# Interface variants of a minibinder against RadC

The surface covered by this minibinder lay mainly on two helices of the DNA repair protein RadC from Methanomicrobiales. It combined exposed hydrophobic side chains with a border of arginine, lysine and glutamate residues. All structures and effects on binding described here were computed, and none has been tested by experiment.

Target sequence: MQPVARLIRETPVIDRPRERIKARGAETLSNNELIAAIIGRGVRGRDVTALSRDICSSLDEKGLAISCSDLVSIPGVGEAKACQLLAAFELARRYQATSHRPKITSPEDTLPFAEEIRCEQQEHVICLSLNGAHELIRKREVTKGILNQSQIHPREVFADPITDRAASIILIHNHPSGNVTPSADDIAVTKKLAEAGEILGIRLIDHIIVSERGFCSLHGEGYF

Starting binder sequence: GRARSRRVFNEGRRAFQELRRPVYRQLNRVDRARDRRNRANARWFAAGDGGDAERRRRAFERAERALEREVDALDELIDQPFDLLDELMRRQQ

Predicted structure:
Amino acid sequence: MQPVARLIRETPVIDRPRERIKARGAETLSNNELIAAIIGRGVRGRDVTALSRDICSSLDEKGLAISCSDLVSIPGVGEAKACQLLAAFELARRYQATSHRPKITSPEDTLPFAEEIRCEQQEHVICLSLNGAHELIRKREVTKGILNQSQIHPREVFADPITDRAASIILIHNHPSGNVTPSADDIAVTKKLAEAGEILGIRLIDHIIVSERGFCSLHGEGYF
Amino acid sequence: GRARSRRVFNEGRRAFQELRRPVYRQLNRVDRARDRRNRANARWFAAGDGGDAERRRRAFERAERALEREVDALDELIDQPFDLLDELMRRQQ
Repeated sequence: MQPVARLIRETPVIDRPRERIKARGAETLSNNELIAAIIGRGVRGRDVTALSRDICSSLDEKGLAISCSDLVSIPGVGEAKACQLLAAFELARRYQATSHRPKITSPEDTLPFAEEIRCEQQEHVICLSLNGAHELIRKREVTKGILNQSQIHPREVFADPITDRAASIILIHNHPSGNVTPSADDIAVTKKLAEAGEILGIRLIDHIIVSERGFCSLHGEGYF
Repeated sequence: GRARSRRVFNEGRRAFQELRRPVYRQLNRVDRARDRRNRANARWFAAGDGGDAERRRRAFERAERALEREVDALDELIDQPFDLLDELMRRQQ
């Protein structure tokens, strides 16, 4: 009697992929697990693992242009599950076709990435890492909560961009006061990080201060 | 002043260039460990309630620990450039 495998299986298998998405992101899941997360449950006589495998096999053969009739021909896939999958694929197709790596060519191009911090009551620092074509690789928050800018060390800013293989970065932080004029500390830390970037080969292109009322480009205003 | 600062800066750039290649090699090791962990998870998921599910769970957990070790190695390797950077920036002041 080997009940351990059955106990693991009877722990909600569907919850594992969804818990994994919450804990570590959807990119950590296999294609079978992604399908299982979308369709949720198996059917009488076919568990979600078997169903997901057959769906993935059909997708491997036919691609995302797979039809509703192709899907419902899989035993256990009814119209509801087929519609779930087709809706997910169409949504992904639409966003992939309209979404690409944003190119950052001016301070104004950074502002959409800072909208969630413009009105915050604490200072937040966002780092945008860019490739050699000035396209966004990744947006990250650098400092959670506080510390004045003069205490940010280059490692806290540049370690993640190194792992992104970034060519350059842009920093954005908010001033809760609404005043976008850089402080002396803002300027000093920016110069320190710009020097660090030159040594590391990951140039600090700009540092943007945002608020409800506007923004200030420290490089554009000549502070560094 | 300015000539001294430029010389220290150029020394730092050359030293960092020598450290860059090991960092990128370690990034590749992290990527491979992640792929192995993902495959182990897929095999565990595919086992369902089969007779080897517990063995496949343990294999996934070993792959998780291996990935953590590669990430720790990357973090330690990245510290060297920043230790050097801190020293060089201190000398400029």

In the starting model, binder helix 1 laid Phe9 and Arg13 against the target's Glu198 and Ile199, and Phe16 against Ile162 and Leu200. Farther along, it met the target's Thr163, Arg165 and N-terminal region. On binder helix 2, Phe82 and Leu85 covered the hydrophobic patch between the target helices, and Asp79 formed a salt bridge with the target's Arg155. The binder had 93 residues, so every three-digit position below belongs to the target; all mutations were in the binder.

## The hydrophobic patch and its surroundings

Asp79Leu+Pro81Val was predicted to stabilize the complex greatly relative to the starting design. Leu79 gave up the salt bridge and only grazed the target's Arg155, while Val81 lightly touched Ile162 and Leu200 where proline had made no lasting contact. Proline lacks the amide hydrogen needed for helical hydrogen bonding, so its removal may have improved helix 2, although the two effects were not separated. Both mutations were carried forward.

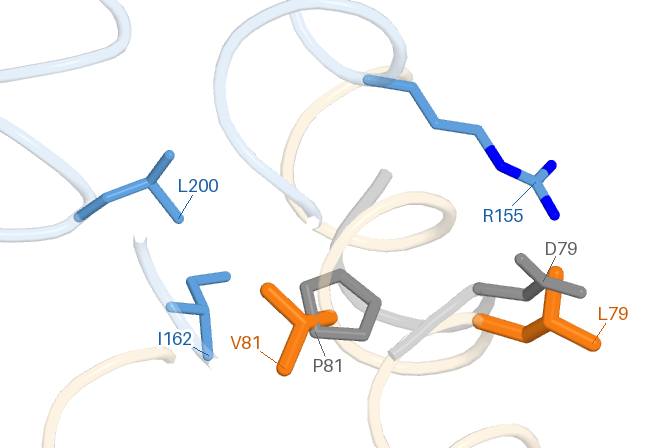
Asp79Leu+Pro81Val near Arg155, Ile162 and Leu200, with old side chains in gray, new ones in orange and target residues in blue. Throughout, dashed lines are the polar contacts of just the one model drawn; some don't hold up in repeat predictions, and the text doesn't count them.

Phe16Val+Asn28Tyr was predicted to be neutral against the best design so far and was not kept. Phe16 had rested on the target's Ile199 and Leu200, whereas valine reached only Ile199, and Tyr28 lost the asparagine's hydrogen bond to Arg165. The binder also shifted, bringing its Tyr24 onto Arg165 and its Leu88 onto Ile199, which may have offset those losses.

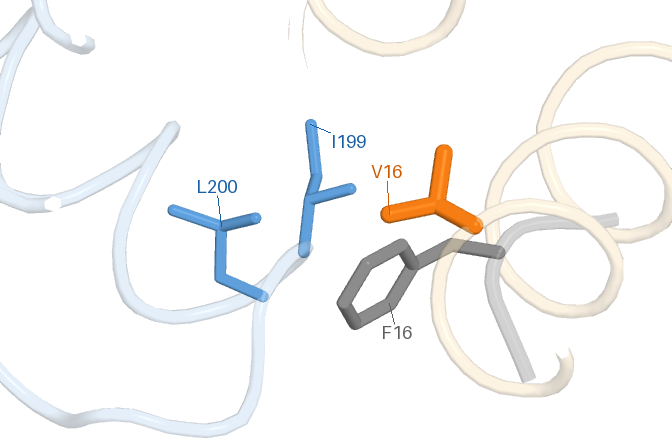
Phe16Val beside the target's Ile199 and Leu200.

Phe16Met+Gln92Leu was expected to help, and it became the best design so far. Met16 preserved the contacts with the target's Ile199 and Leu200, Leu92 brushed Ile199 as well as Glu195, and binder Leu88 settled against Ile199. Flexible methionine may have fitted this aliphatic surface better than a rigid ring, or leucine may have extended its nonpolar cover.

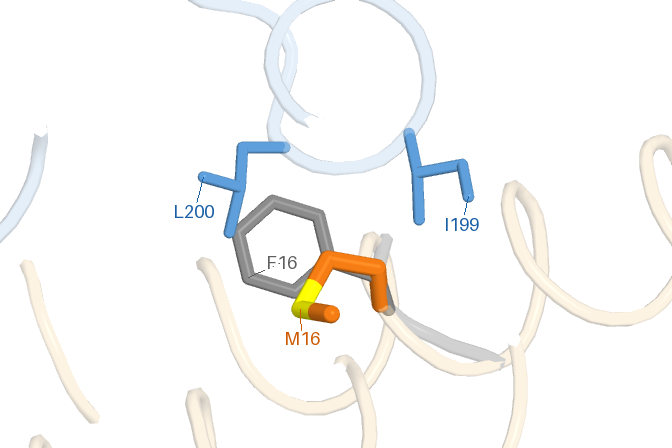
Phe16Met at the target's Ile199 and Leu200, with the old binder laid onto the new pose.

## The periphery and the charged border

Asn41Leu+Phe60His was expected to leave binding essentially unchanged. Neither binder position made a persistent contact with the target before or after mutation, consistent with the lack of effect despite the changes in polarity. The variant was set aside.

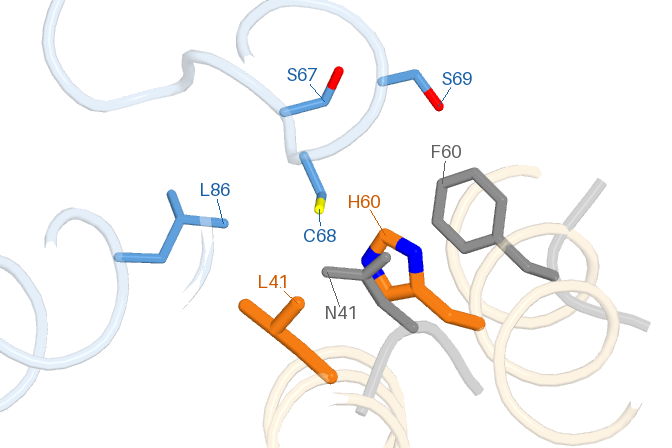
Asn41Leu+Phe60His with the target's Ser67, Cys68, Ser69 and Leu86.

Ser5Arg+Leu79Asp was predicted to be beneficial, and both mutations were carried forward. Serine had made no lasting contact, but the longer, positively charged Arg5 formed a salt bridge with the target's Glu195. Asp79 restored the original residue and its salt bridge with Arg155. Complementary charges on opposite sides of the hydrophobic patch plausibly explained the gain, though the share of each was unknown.

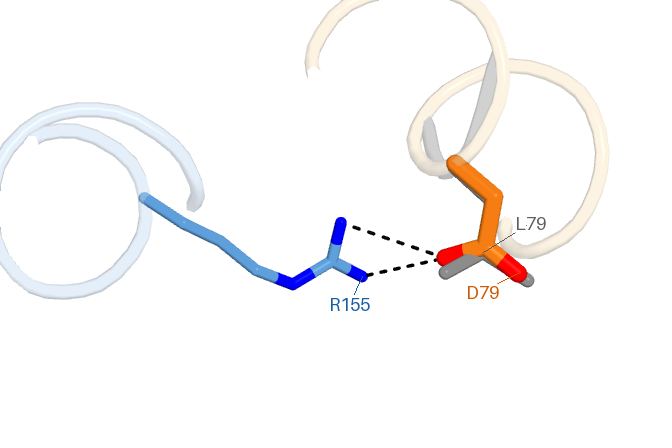
Leu79Asp opposite the target's Arg155.

## The target surface from Arg155 to Leu200

Met16Gly+Arg20Ser was expected to hurt and was not retained. Glycine reduced the methionine's packing against the target's Ile199 and Leu200 to a faint touch on Ile199, and serine lost the hydrogen bond from Arg20 to the Leu200 backbone. Either loss could have mattered, as could the low helix propensity of glycine.

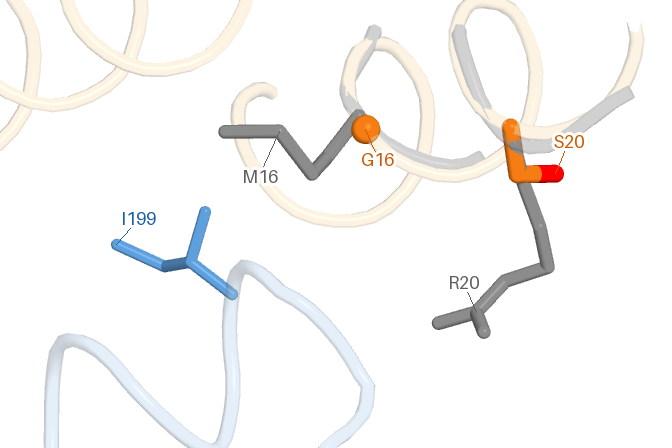
Met16Gly+Arg20Ser near the target's Ile199, with the old binder superposed on the new pose.

Arg13Met+Phe82Asp was predicted to be strongly deleterious. The Phe82 ring had spanned the target's Arg155, Phe158, Ala159 and Ile162, but aspartate reached only Arg155. Met13 could not maintain the salt bridge to Glu198, and Arg155 switched its partner from binder Asp79 to Asp86. Placing a carboxylate on a largely nonpolar surface was probably costly, in addition to the charge pair lost at position 13.

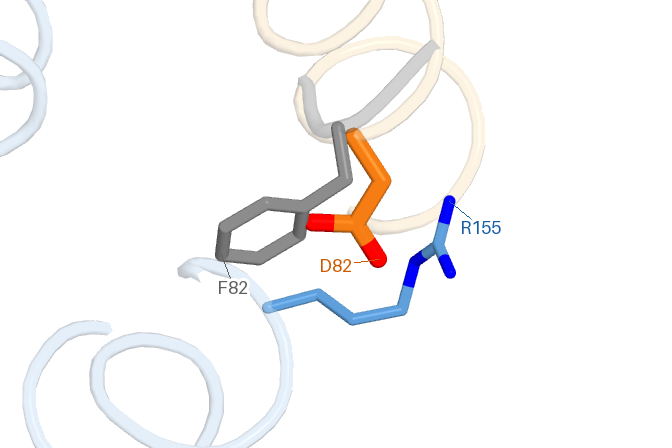
Phe82Asp next to the target's Arg155, with the old binder overlaid on the new pose.

## The target helix bearing Glu195, Glu198 and Ile199

Phe9Lys+Leu92Tyr was predicted to destabilize the complex. Phe9 had lain across the target's Glu198 and Ile199, whereas Lys9 found no stable partner in this model. Tyr92 added Ile199 to the leucine's contact with Glu195, but the salt bridge between binder Arg5 and Glu195 disappeared. The bulky tyrosine may have disturbed that pair, and the lost packing at position 9 may also have contributed.

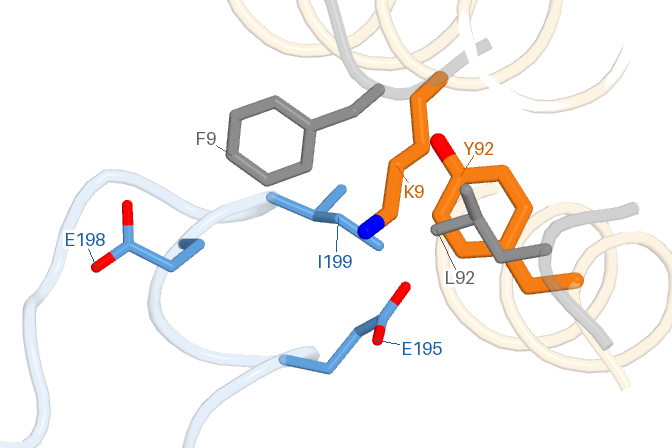
Phe9Lys+Leu92Tyr around the target's Glu195, Glu198 and Ile199.

For Arg13Lys+Met16Trp, the predicted effect was deleterious. Lys13 kept the salt bridge to the target's Glu198, while Trp16 exchanged Ile199 for Ile162, stayed against Leu200 and hydrogen-bonded to its backbone. Binder Arg20 lost its own bond to that backbone, and Leu92 left Glu195. The large indole may have displaced its neighbors, but other contacts were gained, so the model offered no clear explanation.

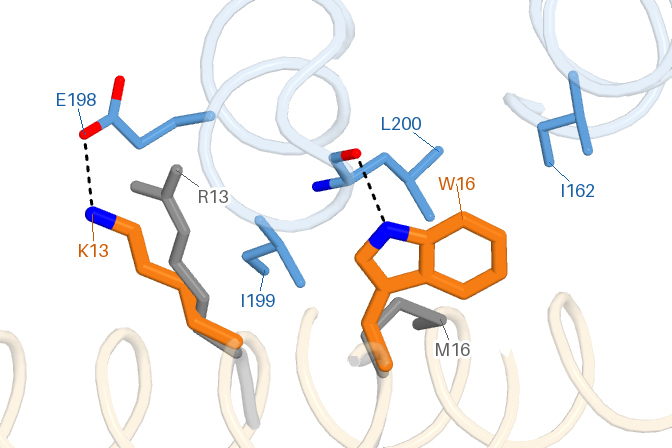
Arg13Lys+Met16Trp with the target's Ile162, Glu198, Ile199 and Leu200, the old binder laid onto the new pose.

Phe9Lys+Tyr24Phe was expected neither to help nor to hurt, and the best design so far stood. Here Lys9 formed salt bridges with the target's Glu195 and Glu198 while lying against Ile199. Binder residue 24 only skimmed Arg165, with or without its hydroxyl. Lysine could apparently substitute for the ring when it engaged the glutamates, which suggested that the earlier result with Leu92Tyr did not arise from Phe9Lys alone.

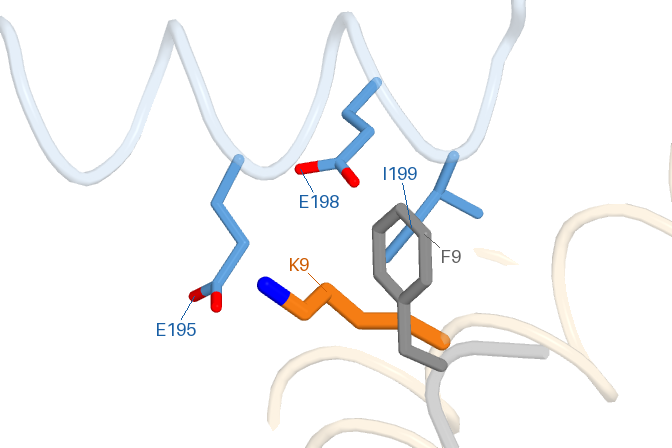
Phe9Lys facing the target's Glu195, Glu198 and Ile199.

Phe9Tyr+Leu88Phe was predicted to be neutral and was not adopted. Tyr9 retained the packing on the target's Glu198 and Ile199 and extended it to Glu195, and Phe88 met Ile199 as leucine had. Elsewhere, binder Tyr24 gained contact with Arg165 and Arg20 lost its hydrogen bond to Leu200. Both mutated positions seemed able to accept a somewhat larger side chain without net benefit.

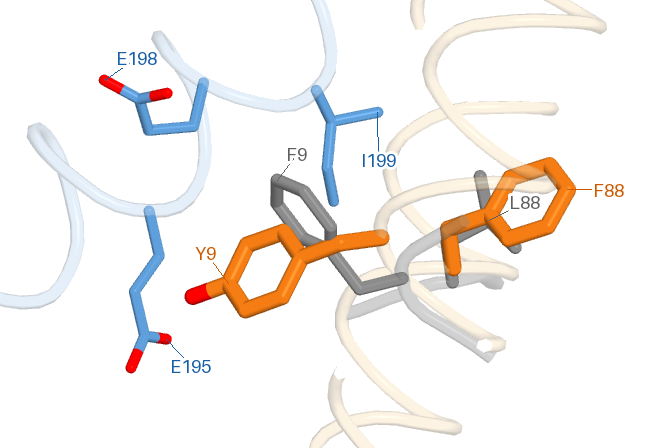
Phe9Tyr+Leu88Phe alongside the target's Glu195, Glu198 and Ile199.

Phe9Leu+Met16Ser was expected to hurt binding. Leu9 held on to the target's Ile199 but no longer reached Glu198. Ser16 replaced packing on Ile199 and Leu200 with a hydrogen bond to the Ile199 backbone. Such a bond competes with water and probably did not repay the lost nonpolar contact.

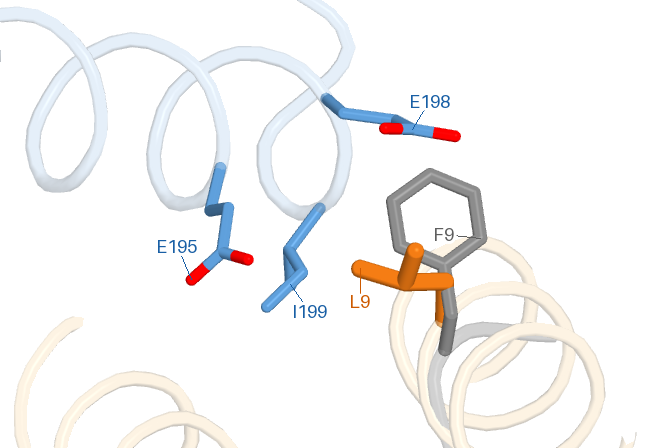
Phe9Leu near the target's Glu195, Glu198 and Ile199, with the old binder superposed on the new pose.

## The face of binder helix 2

Phe82Val+Leu85Ala was predicted to destabilize the complex severely. Val82 stayed in contact with the target's Arg155 but lost Phe158, Ala159 and Ile162. Leu85 had covered Pro154, Ala196, Ile199 and Leu200, of which alanine reached only Leu200. Both replacements were nonpolar, so the likely problem was too little volume to fill the center of the interface.

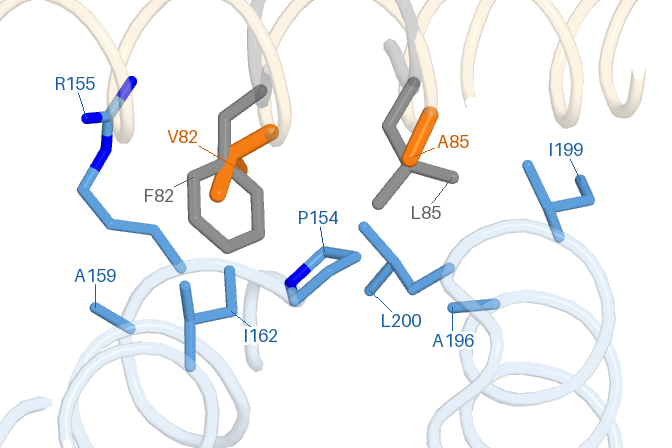
Phe82Val+Leu85Ala over the target's Pro154, Arg155, Ala159, Ile162, Ala196, Ile199 and Leu200.

With Met16Arg+Phe82Arg, a strongly deleterious effect was predicted. Arg16 hydrogen-bonded to the target backbone at Glu198 and Ile199 and lay against Leu200 and Gly201. Arg82 paired with Glu156 and bonded to the Arg155 backbone, but it gave up the ring's hydrophobic contacts and brought a like charge close to Arg155, which turned from binder Asp79 to Asp83. The new polar interactions apparently could not replace the nonpolar packing.

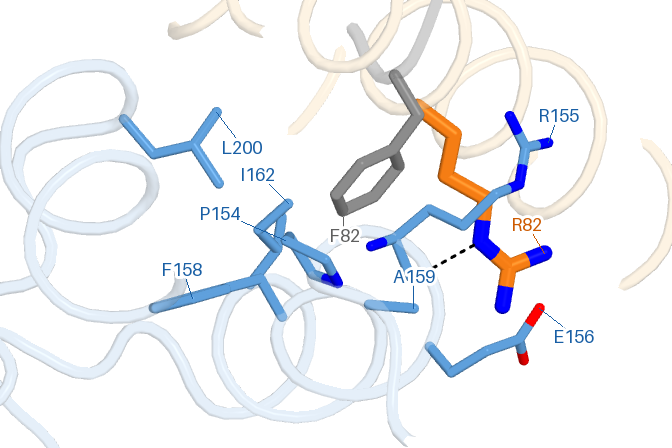
Phe82Arg among the target's Pro154, Arg155, Glu156, Phe158, Ala159, Ile162 and Leu200.

Gly12Phe+Leu85His was expected to hurt greatly. Gly12 had lightly touched the target's Ile199, and Phe12 made no lasting contact. His85 kept Pro154 and Ala196 but lost Ile199 and Leu200, and binder Met89 came away from Lys192, Glu195 and Ala196. Despite a new hydrogen bond from binder Asp86 to His153, the polar imidazole probably suited this hydrophobic site poorly, although an effect of the added bulk at position 12 could not be excluded.

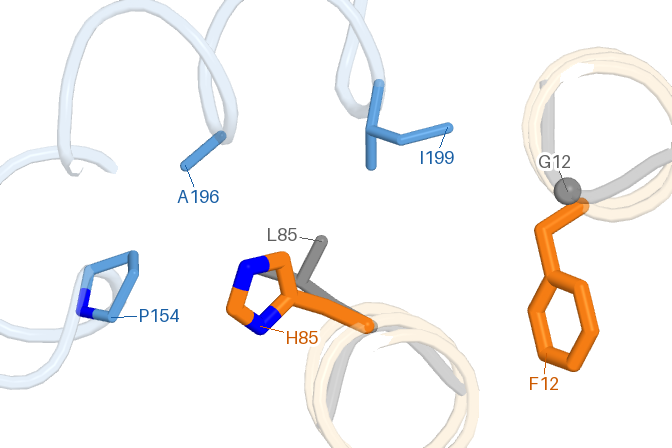
Gly12Phe+Leu85His with the target's Pro154, Ala196 and Ile199, the old binder overlaid on the new pose.

Arg13His+Leu92Tyr was predicted to be deleterious. Histidine, shorter than arginine and mostly uncharged, lost the salt bridge to the target's Glu198. Tyr92 rested on Glu195 as leucine had, but binder Arg5 again lost its pairing with that glutamate. This loss in both Leu92Tyr variants suggested that tyrosine interfered with the charge pair.

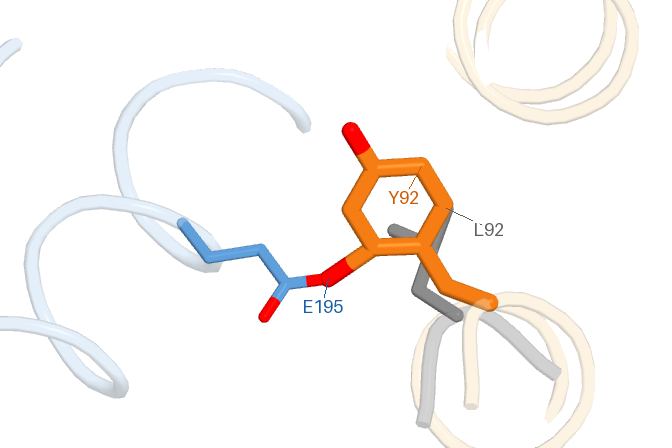
Leu92Tyr beside the target's Glu195, with the old binder laid onto the new pose.

Asn28Ala+Leu85Met was predicted to destabilize the complex. Ala28 lost the hydrogen bond to the target's Arg165, while Met85 touched the same residues as leucine and binder Asp86 gained a hydrogen bond to His153. The Arg165 bond had also been lost in the neutral variant containing Asn28Tyr, so branched leucine may simply have fitted better than flexible methionine. The contacts alone did not settle the cause.

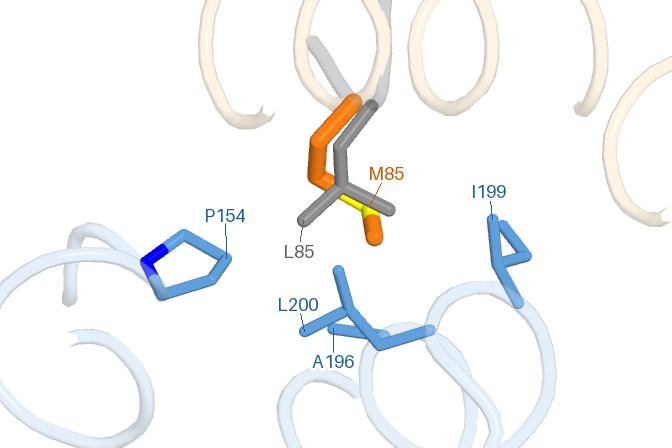
Leu85Met against the target's Pro154, Ala196, Ile199 and Leu200.

## The interface as a whole

The best design overall was the one produced by Ser5Arg+Leu79Asp, and it was predicted to form a far more stable complex than the starting design. It differed from the start by Ser5Arg+Phe16Met+Pro81Val+Gln92Leu, position 79 having returned to aspartate.

Final binder sequence: GRARRRRVFNEGRRAMQELRRPVYRQLNRVDRARDRRNRANARWFAAGDGGDAERRRRAFERAERALEREVDALDELIDQVFDLLDELMRRLQ

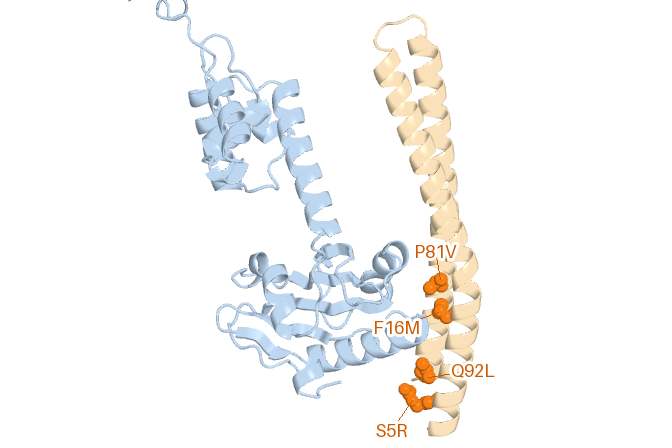
The final complex, with the target in pale blue, the binder in pale orange and side chains that differ from the start as orange spheres.

The predictions favored a hydrophobic center on a proline-free stretch of binder helix 2, with Phe82 over the target's Phe158, Ala159 and Ile162, and Leu85 between Pro154, Ala196, Ile199 and Leu200. Around it, they favored a medium-sized nonpolar residue such as methionine at binder position 16, with Leu88, Met89 and Leu92 extending the cover. Binder position 9 was more permissive, accommodating an aromatic ring or a lysine that reached the glutamates.

At the border, the favored design paired binder Arg5 with Glu195, Arg13 with Glu198, Asp79 with Arg155 and Asp31 with Arg165, while Arg20 bonded to the Leu200 backbone. Because mutations came in pairs, these single-position preferences remained inferences. The predictions argued most strongly against small, polar or charged replacements at binder positions 82 and 85, and they also disfavored variants with glycine, a polar residue or tryptophan at position 16, or tyrosine at position 92.